# Reading a minibinder's interface with a NUMOD4 domain-containing protein

The target is a NUMOD4 domain-containing protein from unclassified Caudoviricetes, or possibly one domain of it: MTEWKVIDKTNGRYSVSNDGRVRNNLTKQLLKGSGNAYAIRMNVKGTWKKRSIAVSKLLERYYGVEREVNRVRKAIIGIDDEGQTISFDSIFQATNNGFNGGGIMRSLKTGGKHKGFKWSYREEGL

The starting design is an 88-residue minibinder: MISKKEYNKLFAKILMDVYDDSFILKYIGGYSEDEVFNKLKSKLKNESLYLAESLDEDEFSVEVDVLKAIRKEVYKDARKTIRKVFSQ

Folding the sequences together gives this model.
């Protein structure tokens, strides 16, 4: 069931639905978004300006929906011939610790070794 | 309003993600430097908005002109990061 809540600081002009759509309350027409955001006129500190608001922020504020952050972990683990492991939260972190990003990627792609380690992505548990 | 240190931390995180994603897109995806940027642009658009939100006092909405300025810097530095990946 679709719910609508008035967006603060819009003088009652706009509402957001529980599925993340925004409408003009006078015309009942849905606004066209840009990506995952809407641009609407808001009165912030006495000044009317066009402001951008993320759909996820609207859903968080008005419907208590936890904001989804991209949680795809790009963590990597290297395993050597003796079964010793070294892991990093990112390829960037690994390059700060003496590893080469291209070398790691070639290992991931081919199954070969980079600096004595066979690299793979470390899956995060549920 | 966040500190300069917190702003730099959030900005660095965006570039770290671009760095890692660019390696995947280059080596596994086989995409060119420009194709990598185009594939990442939607994510960068969203991350720029989130960064701009963190700078606003209310952390809810962002003036469009402020967002535009932040996006310009994010896109510029993302291209530099992608170029660095392609030199490897």
């Amino acid at each position: 069931m679709t719910e609508w809540k008035v967006i603060d600081k819009t003088n009652g002009r706009y509402s957001v639905s529980n599925d993340g759509r925004v409408r003009n309350n006078l015309t009942k027409q849905l606004l066209k978004g840009s990506g995952n955001a809407y641009a609407i006129r808001m009165n912030v500190k006495g000044t009317w300006k066009k402001r951008s608001i993320a759909v996820s922020k609207l859903l968080e504020r008005y419907y208590g929906v936890e904001r989804e952050v991209n949680r795809v972990r790009k963590a990597i683990i290297g395993i050597d011939d003796e079964g010793q492991t070294i892991s990093f939260d990112s390829i960037f972190q690994a390059t700060n610790n003496g590893f080469n990003g291209g070398g790691i990627m070639r290992s991931l792609k081919t199954g070969g070794k980079h600096k004595g380690f066979k690299w793979s992505y470390r899956e995060e548990g549920l | 309003m966040i500190s300069k240190k917190e702003y730099n931390k959030l900005f660095a995180k965006i570039l770290m993600d671009v760095y890692d994603d660019s390696f995947i897109l280059k080596y596994i995806g086989g995409y060119s430097e420009d194709e990598v940027f185009n594939k990442l642009k939607s994510k960068l658009k969203n991350e720029s908005l989130y960064l701009a939100e963190s700078l606003d006092e209310d952390e809810f909405s962002v003036e469009v002109d402020v967002l535009k300025a932040i996006r310009k810097e994010v896109y510029k530095d993302a291209r530099k990061t992608i170029r660095k990946v392609f030199s490897q």

Binder helix 1 lies on a largely hydrophobic patch around target Ile91, Phe92 and Met105. Helix 2 passes target Ala54 and Arg67, and the acidic loop after it follows a basic target strand, Lys49 to Ile53. All structures and binding effects come from a computer model and its scoring of the interface, with nothing measured.

Each variant is compared with the parent sequence, the best design so far, which changes only when a variant outscores it. Residues are the binder's unless marked as the target's.

## Helix 2 and the contacts on either side

The first variant combines p.Met16Asp, p.Glu53Met, p.Ser61Tyr and p.Glu63Asp. Met16 touches target Phe92, Glu53 pairs with target Arg67, Ser61 hydrogen-bonds to target Arg51, and Glu63 bridges target Lys49 and Arg51. Computed binding goes down. Met53 and Tyr61 find new packing, but it probably cannot repay the polar bonds lost to both arginines.

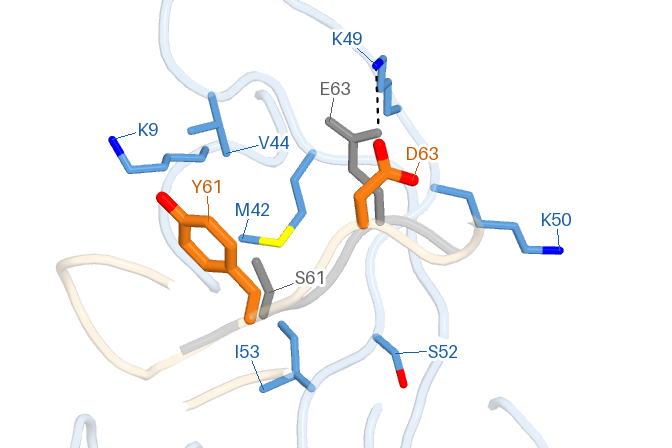
Substitutions p.Ser61Tyr and p.Glu63Asp near target Met42, Lys49 and Ile53, with old side chains gray, new ones orange and target residues blue. Only one of the repeated predictions is pictured each time, with dashes for its possible hydrogen bonds; the text counts only contacts that most of the models share.

Next come p.Met16Val, p.Asp20Tyr, p.Ile28Ala and p.Leu49Thr. Asp20 hydrogen-bonds to the backbone of target Ile91 and Phe92, while Met16, Ile28 and Leu49 touch target Phe92, Met105 and Ala54, respectively. The variant is far inferior by the score, and cannot be reliably placed. Asp20 plausibly caps the start of a target helix, which tyrosine would do poorly, though the smaller side chains elsewhere may also cost packing.

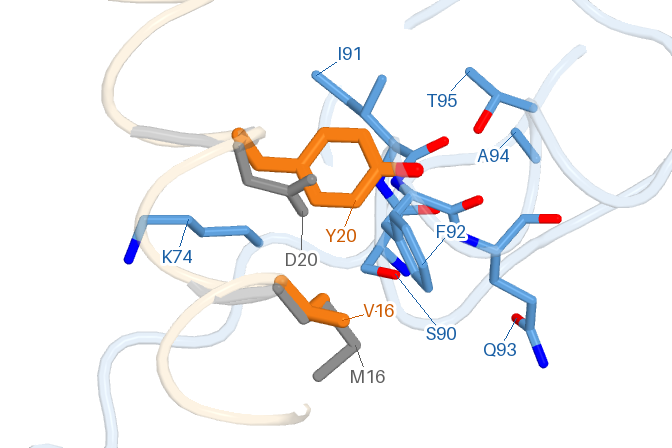
Substitutions p.Asp20Tyr and p.Met16Val, laid onto the parent's pose beside target Ile91 and Phe92.

With p.Ile28Met and p.Leu49Glu, the residues touching target Met105 and Ala54 change again. Computed binding falls. Met28 extends to target Leu108 and Lys109, while Glu49 leaves target Ala54 to hydrogen-bond with target Ser52. Uncovering that nonpolar spot may be the cost.

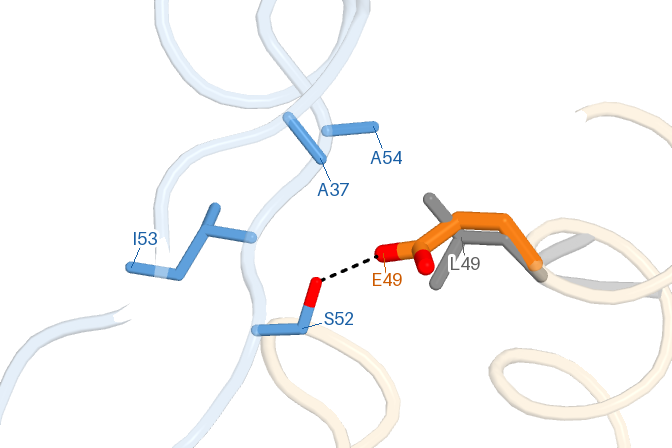
Substitution p.Leu49Glu beside target Ser52 and Ala54.

The pair p.Ser22Ala and p.Glu53Met replaces a serine with no lasting contact and the partner of target Arg67. Computed binding goes up, and both enter the parent sequence. Met53 lies against target Ile53, Ala54 and Lys57, and this packing may be worth more than an exposed salt bridge. Ala22 could also help by stabilizing helix 1.

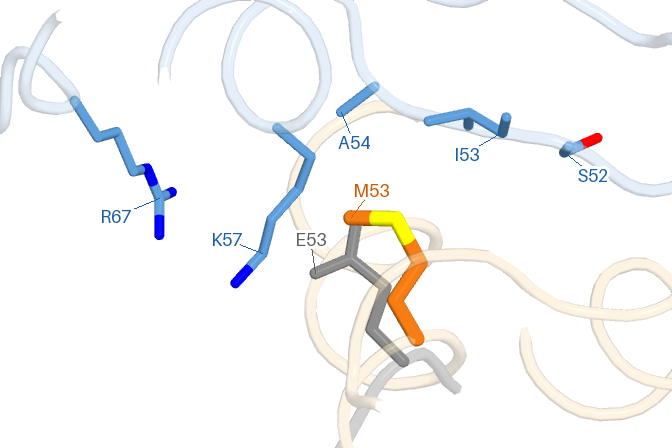
Substitution p.Glu53Met among target Ile53, Ala54, Lys57 and Arg67.

Three acids change length in p.Asp17Glu, p.Asp58Glu and p.Glu63Asp. In this parent, Asp17 pairs with target Arg71 and Arg73, Asp58 with target Arg61, and Glu63 with target Lys49 and Arg51. Computed binding is essentially unchanged. Glu17 disengages and Asp63 keeps only target Lys49, but Glu58 reaches target Lys9, perhaps compensating.

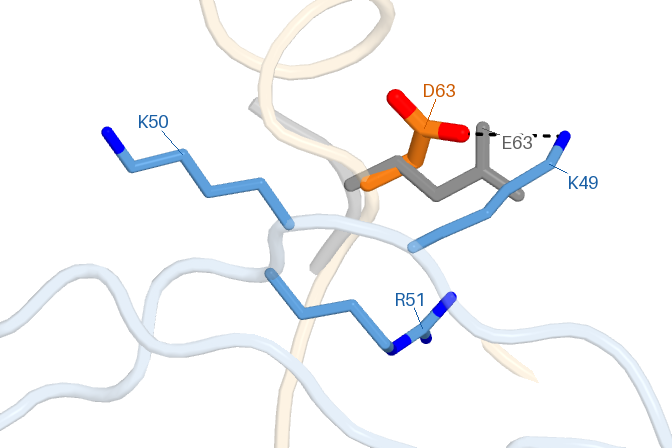
Substitution p.Glu63Asp beside target Lys49 and Arg51.

Among the sites of p.Asp21Glu, p.Asn46His, p.Leu55Asn and p.Arg83Lys, only Asn46 makes contact, grazing target Asn36. This variant is superior by the score, and all four substitutions carry forward. Glu21 reaches target Val72, His46 brushes a wider patch, and Tyr19 gains a hydrogen bond to target Thr95. Helix 1 may be better seated, though no single substitution can be credited.

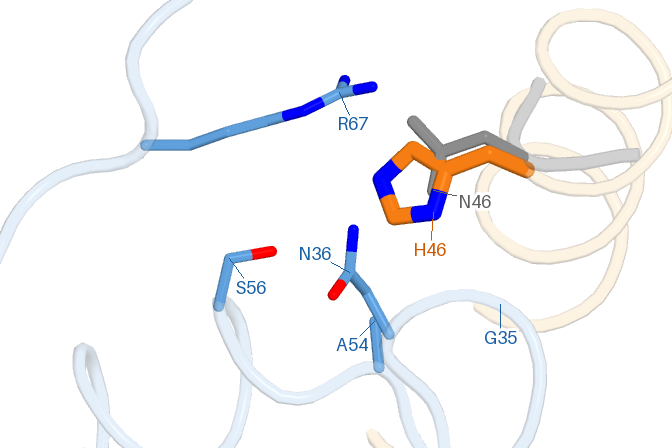
Substitution p.Asn46His near target Asn36, Ser56 and Arg67.

## The helical framework and the strand edge

The substitutions p.Phe11Tyr and p.Ser42Asp alter residues with no persistent target contact. Computed binding holds about level. Neither new side chain engages, and contacts gained and lost elsewhere seem to cancel.

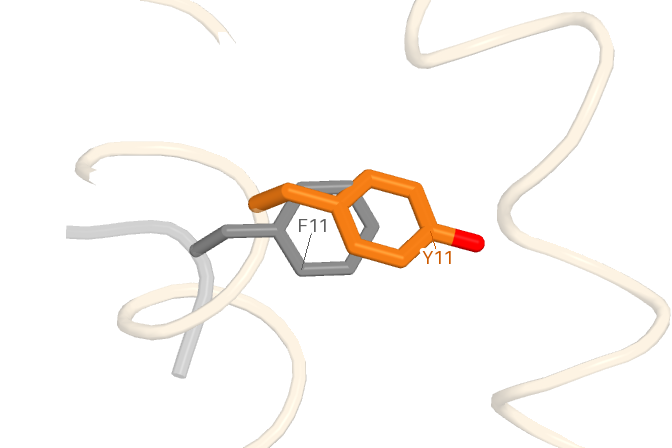
Substitution p.Phe11Tyr, with the old binder laid onto the new pose.

Another variant carries p.Tyr19Phe, p.Met53Lys, p.Val62Leu and p.Glu63Asp. Tyr19 bonds to target Thr95, Met53 rests against target Ile53, Ala54 and Lys57, Val62 pairs backbones with target Ser52, and Glu63 bridges target Lys49 and Arg51. Computed binding drops steeply, leaving no dependable pose. Since Asp63 appeared earlier in a neutral variant, likelier causes include a positive charge beside target Lys57 and the missing tyrosine hydroxyl.

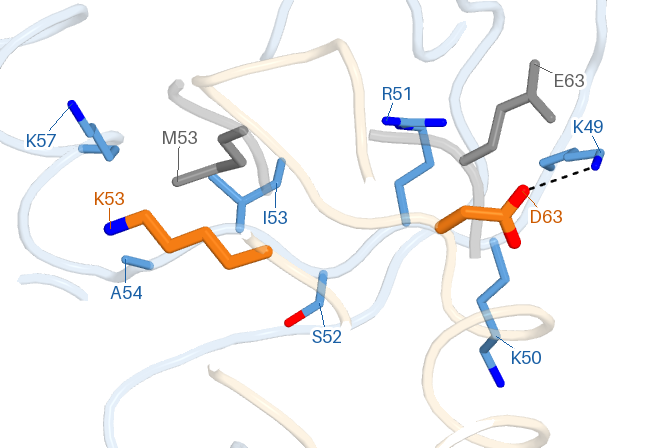
Substitutions p.Glu63Asp and p.Met53Lys with target Lys49, Arg51 and Lys57.

In helix 3, p.Tyr75Leu and p.Ser87Lys replace residues that hold no regular contact with the target. The result is much inferior by the score. The binder shifts, and Glu47 loses its salt bridge to target Arg67. Neither new residue engages the target, so their contacts do not explain the result.

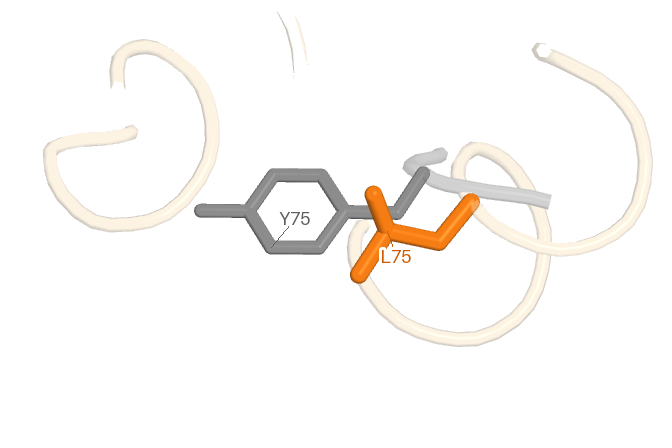
Substitution p.Tyr75Leu, with the old binder superposed on the new pose.

## The hydrophobic patches

Two aromatics change in p.Tyr27Glu and p.Phe60Ile. Tyr27 covers target Gly102, Met105 and Arg106, and Phe60 sits among target Met42, Ile53, Lys57 and Arg61. Computed binding goes down sharply. Glu27 gains a salt bridge to target Lys109 but covers less of that helix, and Ile60 no longer reaches target Met42 or Ile53. Both sites probably favor a broad ring.

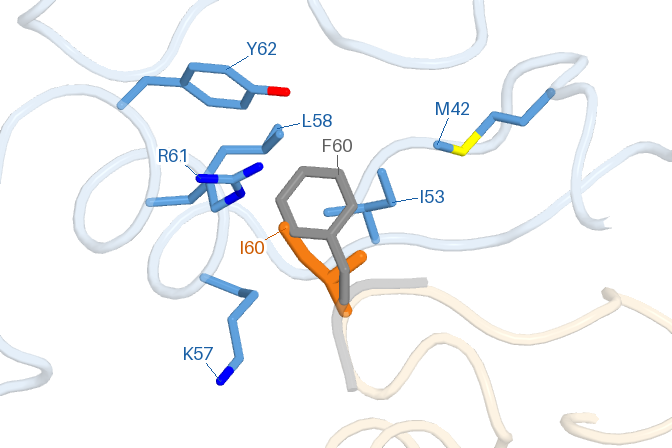
Substitution p.Phe60Ile among target Met42, Ile53, Lys57 and Arg61.

The next pair is p.Met16Trp and p.Glu21Ser, where Met16 touches target Arg73 and Phe92, and Glu21 touches target Val72. By the score it is far inferior. The pose moves, Trp16 retains only target Phe92, and Ser21 loses contact. The bulky indole may displace helix 1 just as the shorter serine loosens its hold.

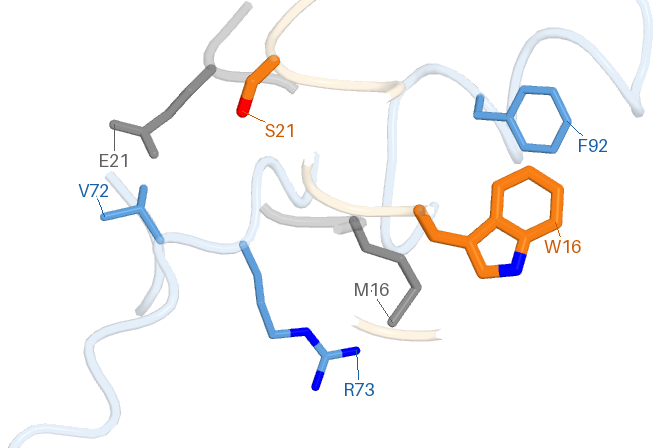
Substitutions p.Met16Trp and p.Glu21Ser near target Val72, Arg73 and Phe92.

## The acidic loop and other polar contacts

Four polar residues change in p.Lys45Thr, p.Ser61Leu, p.Glu63Gln and p.Gln88Thr. Lys45, Ser61 and Gln88 hydrogen-bond to target Ser34, Arg51 and Gly101, respectively, and Glu63 pairs with target Lys49 and Arg51. Computed binding falls a long way, and the placement becomes uncertain. Removing both a hydroxyl and a negative charge beside target Arg51 is a plausible cause.

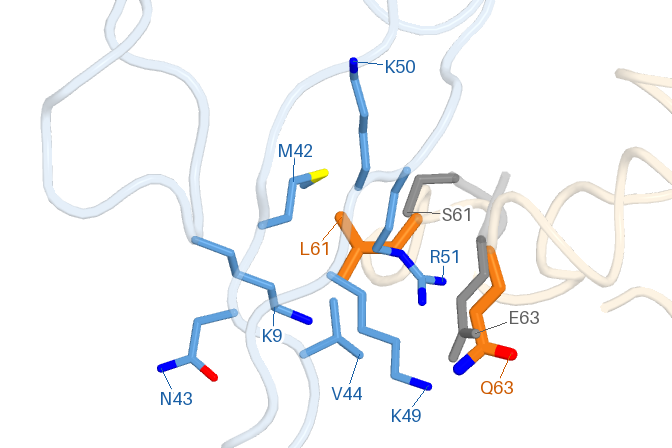
Substitutions p.Ser61Leu and p.Glu63Gln, laid onto the parent's pose near target Lys49 and Arg51.

Then come p.Asp17Ile, p.Tyr27Leu, p.Glu47Phe and p.Tyr50Asp. Asp17 and Glu47 pair with target Arg73 and Arg67, Tyr27 lies over target Gly102, Met105 and Arg106, and Tyr50 contacts target Ala54, Ser56 and Arg67. The variant scores as markedly inferior. Both salt bridges vanish and Leu27 keeps only target Met105, losses that the contacts of Asp50 with target Ala54, Arg67 and Val69 apparently cannot offset.

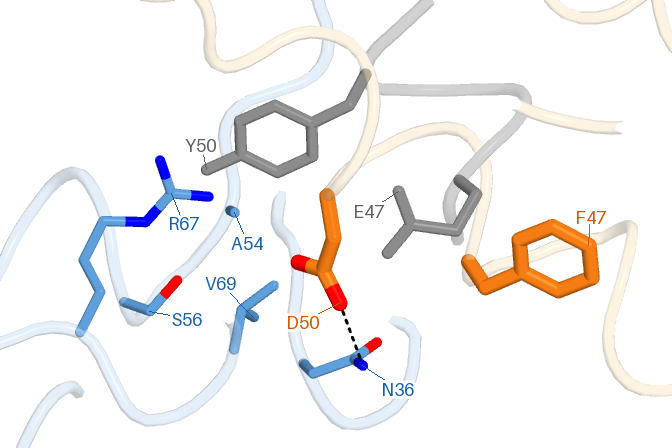
Substitutions p.Tyr50Asp and p.Glu47Phe near target Ala54 and Arg67, with the old binder laid onto the new pose.

The set p.Ile28Val, p.Ser61Leu and p.Val62Asn alters the isoleucine on target Met105 and Lys109 and the loop residues bonded to target Arg51 and Ser52. Computed binding goes far down, with no trustworthy pose. Leu61 again removes a hydroxyl, and asparagine may support strand pairing less well than valine.

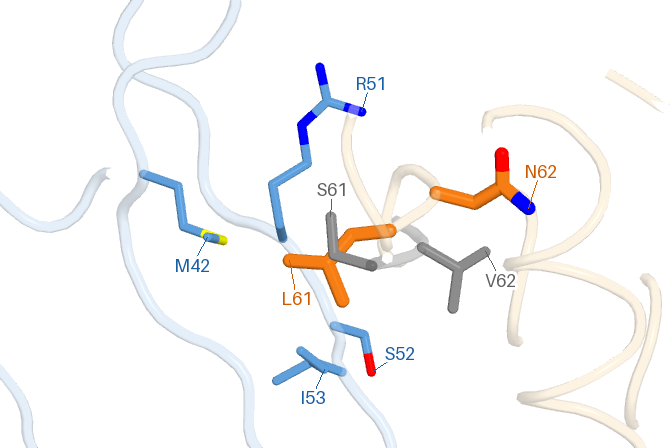
Substitutions p.Ser61Leu and p.Val62Asn along target Arg51, Ser52 and Ile53.

With p.Asp17Tyr and p.Glu57Trp, aromatics replace the acids paired with target Arg73 and Lys45. There is a large fall in computed binding. Tyr17 only grazes target Val72 and Trp57 finds no stable partner, suggesting that charge matters more than bulk here.

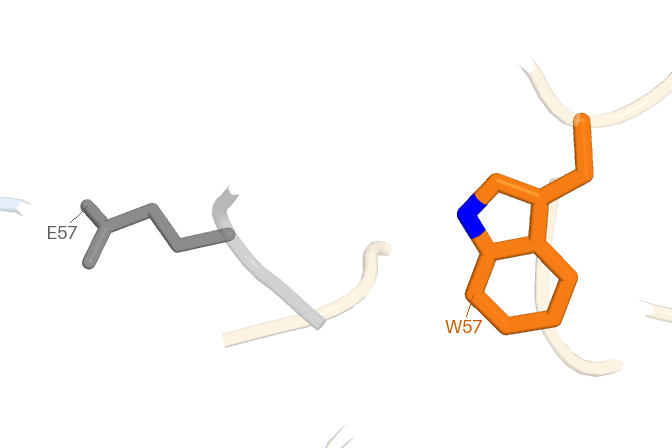
Substitution p.Glu57Trp, with the old binder overlaid on the new pose.

Within the loop, p.Asp56Ser, p.Phe60Trp and p.Val62Ile change an acid paired with target Arg51, the ring against target Met42 and Ile53, and the backbone partner of target Ser52. Computed binding goes down. Trp60 additionally reaches target Ile7 and Asp8, Ile62 keeps the backbone bond, and Ser56 hydrogen-bonds to target Arg51. The extra packing may not cover the lost charge, or the larger ring may fit awkwardly.

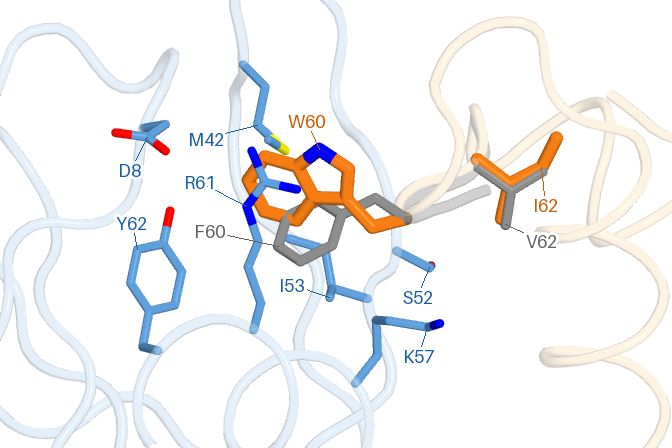
Substitutions p.Phe60Trp and p.Val62Ile with target Asp8, Met42, Ser52 and Ile53.

## The helices and the interface rim

Back on helix 1, p.Met16Arg, p.Glu21Arg and p.Ile28Ala replace residues touching target Arg73 and Phe92, target Val72, and target Met105 and Lys109, respectively. This variant is inferior by the score. Arg21 bonds to the backbone of target Asn70, but Ala28 loses contact and Asp17 loses its bridge to target Arg73. Added positive charge near that arginine and reduced packing could both contribute.

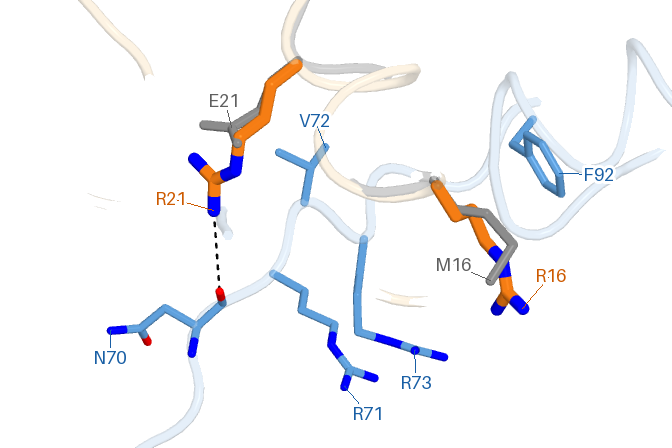
Substitutions p.Met16Arg and p.Glu21Arg near target Asn70, Arg73 and Phe92.

One residue in each helix changes with p.Phe11Tyr, p.Leu44Ile and p.Tyr75Leu, none in sustained contact with the target. Computed binding rises, and all three join the parent sequence. They remain off the interface, and the only new approach, Lys13 toward target Arg73, brings like charges together. Contacts do not explain the gain, which may reflect internal packing. Leu75 also appeared in a much inferior variant, so its effect seems to depend on context, or Lys87 caused that loss.

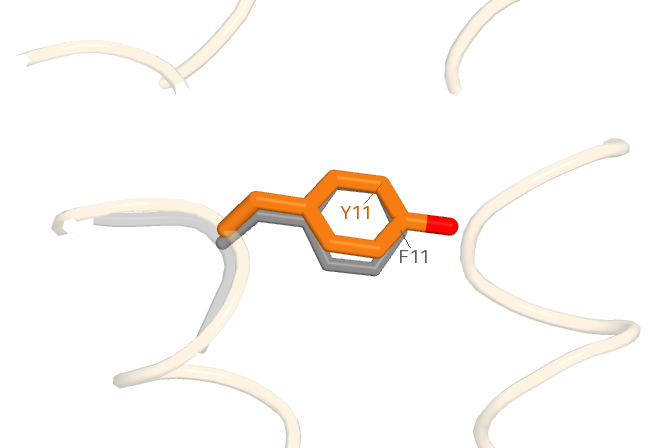
Substitution p.Phe11Tyr in close-up.

In p.Tyr50Lys, p.Asp58Lys and p.Gln88Thr, the original tyrosine contacts target Ala54, Ser56, Lys57 and Arg67, the aspartate pairs with target Lys9, and the glutamine bonds to target Gly101. Computed binding drops heavily, and no convincing pose emerges. The new lysines are probably repelled by this basic surface.

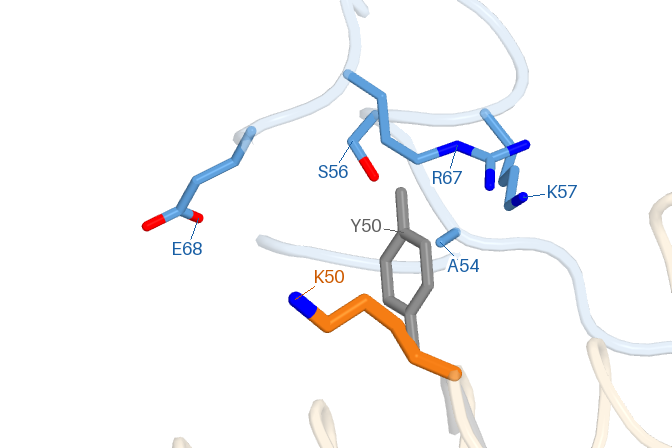
Substitution p.Tyr50Lys near target Ala54, Lys57 and Arg67.

## The whole interface

The best design, far superior to the start by the score and with a confidently predicted interface, is: MISKKEYNKLYAKILMDVYDEAFILKYIGGYSEDEVFNKLKSKIKHESLYLAMSNDEDEFSVEVDVLKAIRKEVLKDARKTIKKVFSQ

It carries p.Phe11Tyr, p.Asp21Glu, p.Ser22Ala, p.Leu44Ile, p.Asn46His, p.Glu53Met, p.Leu55Asn, p.Tyr75Leu and p.Arg83Lys.

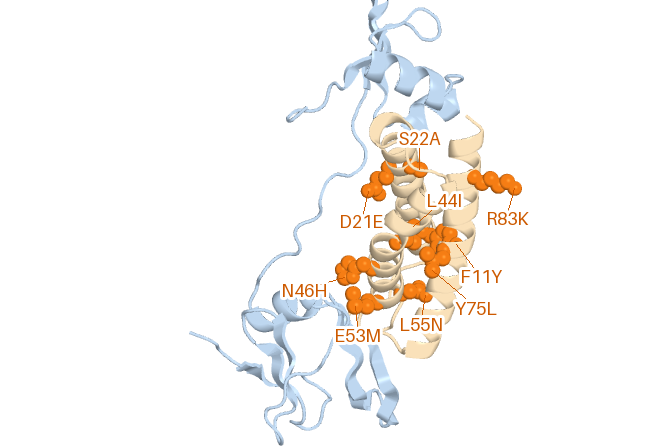
The final complex, with the target pale blue, the binder pale orange and side chains that differ from the start as orange spheres.

The predictions favor hydrophobic packing bordered by acids, although substitutions always came in groups, so individual preferences are inferred. On helix 1, Met16, Tyr19, Phe23, Tyr27 and Ile28 cover the patch around target Phe92 and Met105, while Asp20 holds the target backbone. On helix 2, Leu49, Tyr50 and Met53 supply nonpolar surface around target Ala54. Along the target strand, the favored arrangement is a phenyl ring at 60, a small hydroxyl at 61 and backbone pairing through Val62 and Val64. Acids at 17, 47, 56, 57, 58 and 63 meet the target's lysines and arginines, with some tolerance for length at 17, 58 and 63.

The predictions argue against adding positive charge on the binding face, trading those acids for aromatics, removing the rings at 27, 50 and 60, or adding bulk at 16, 20 and 61.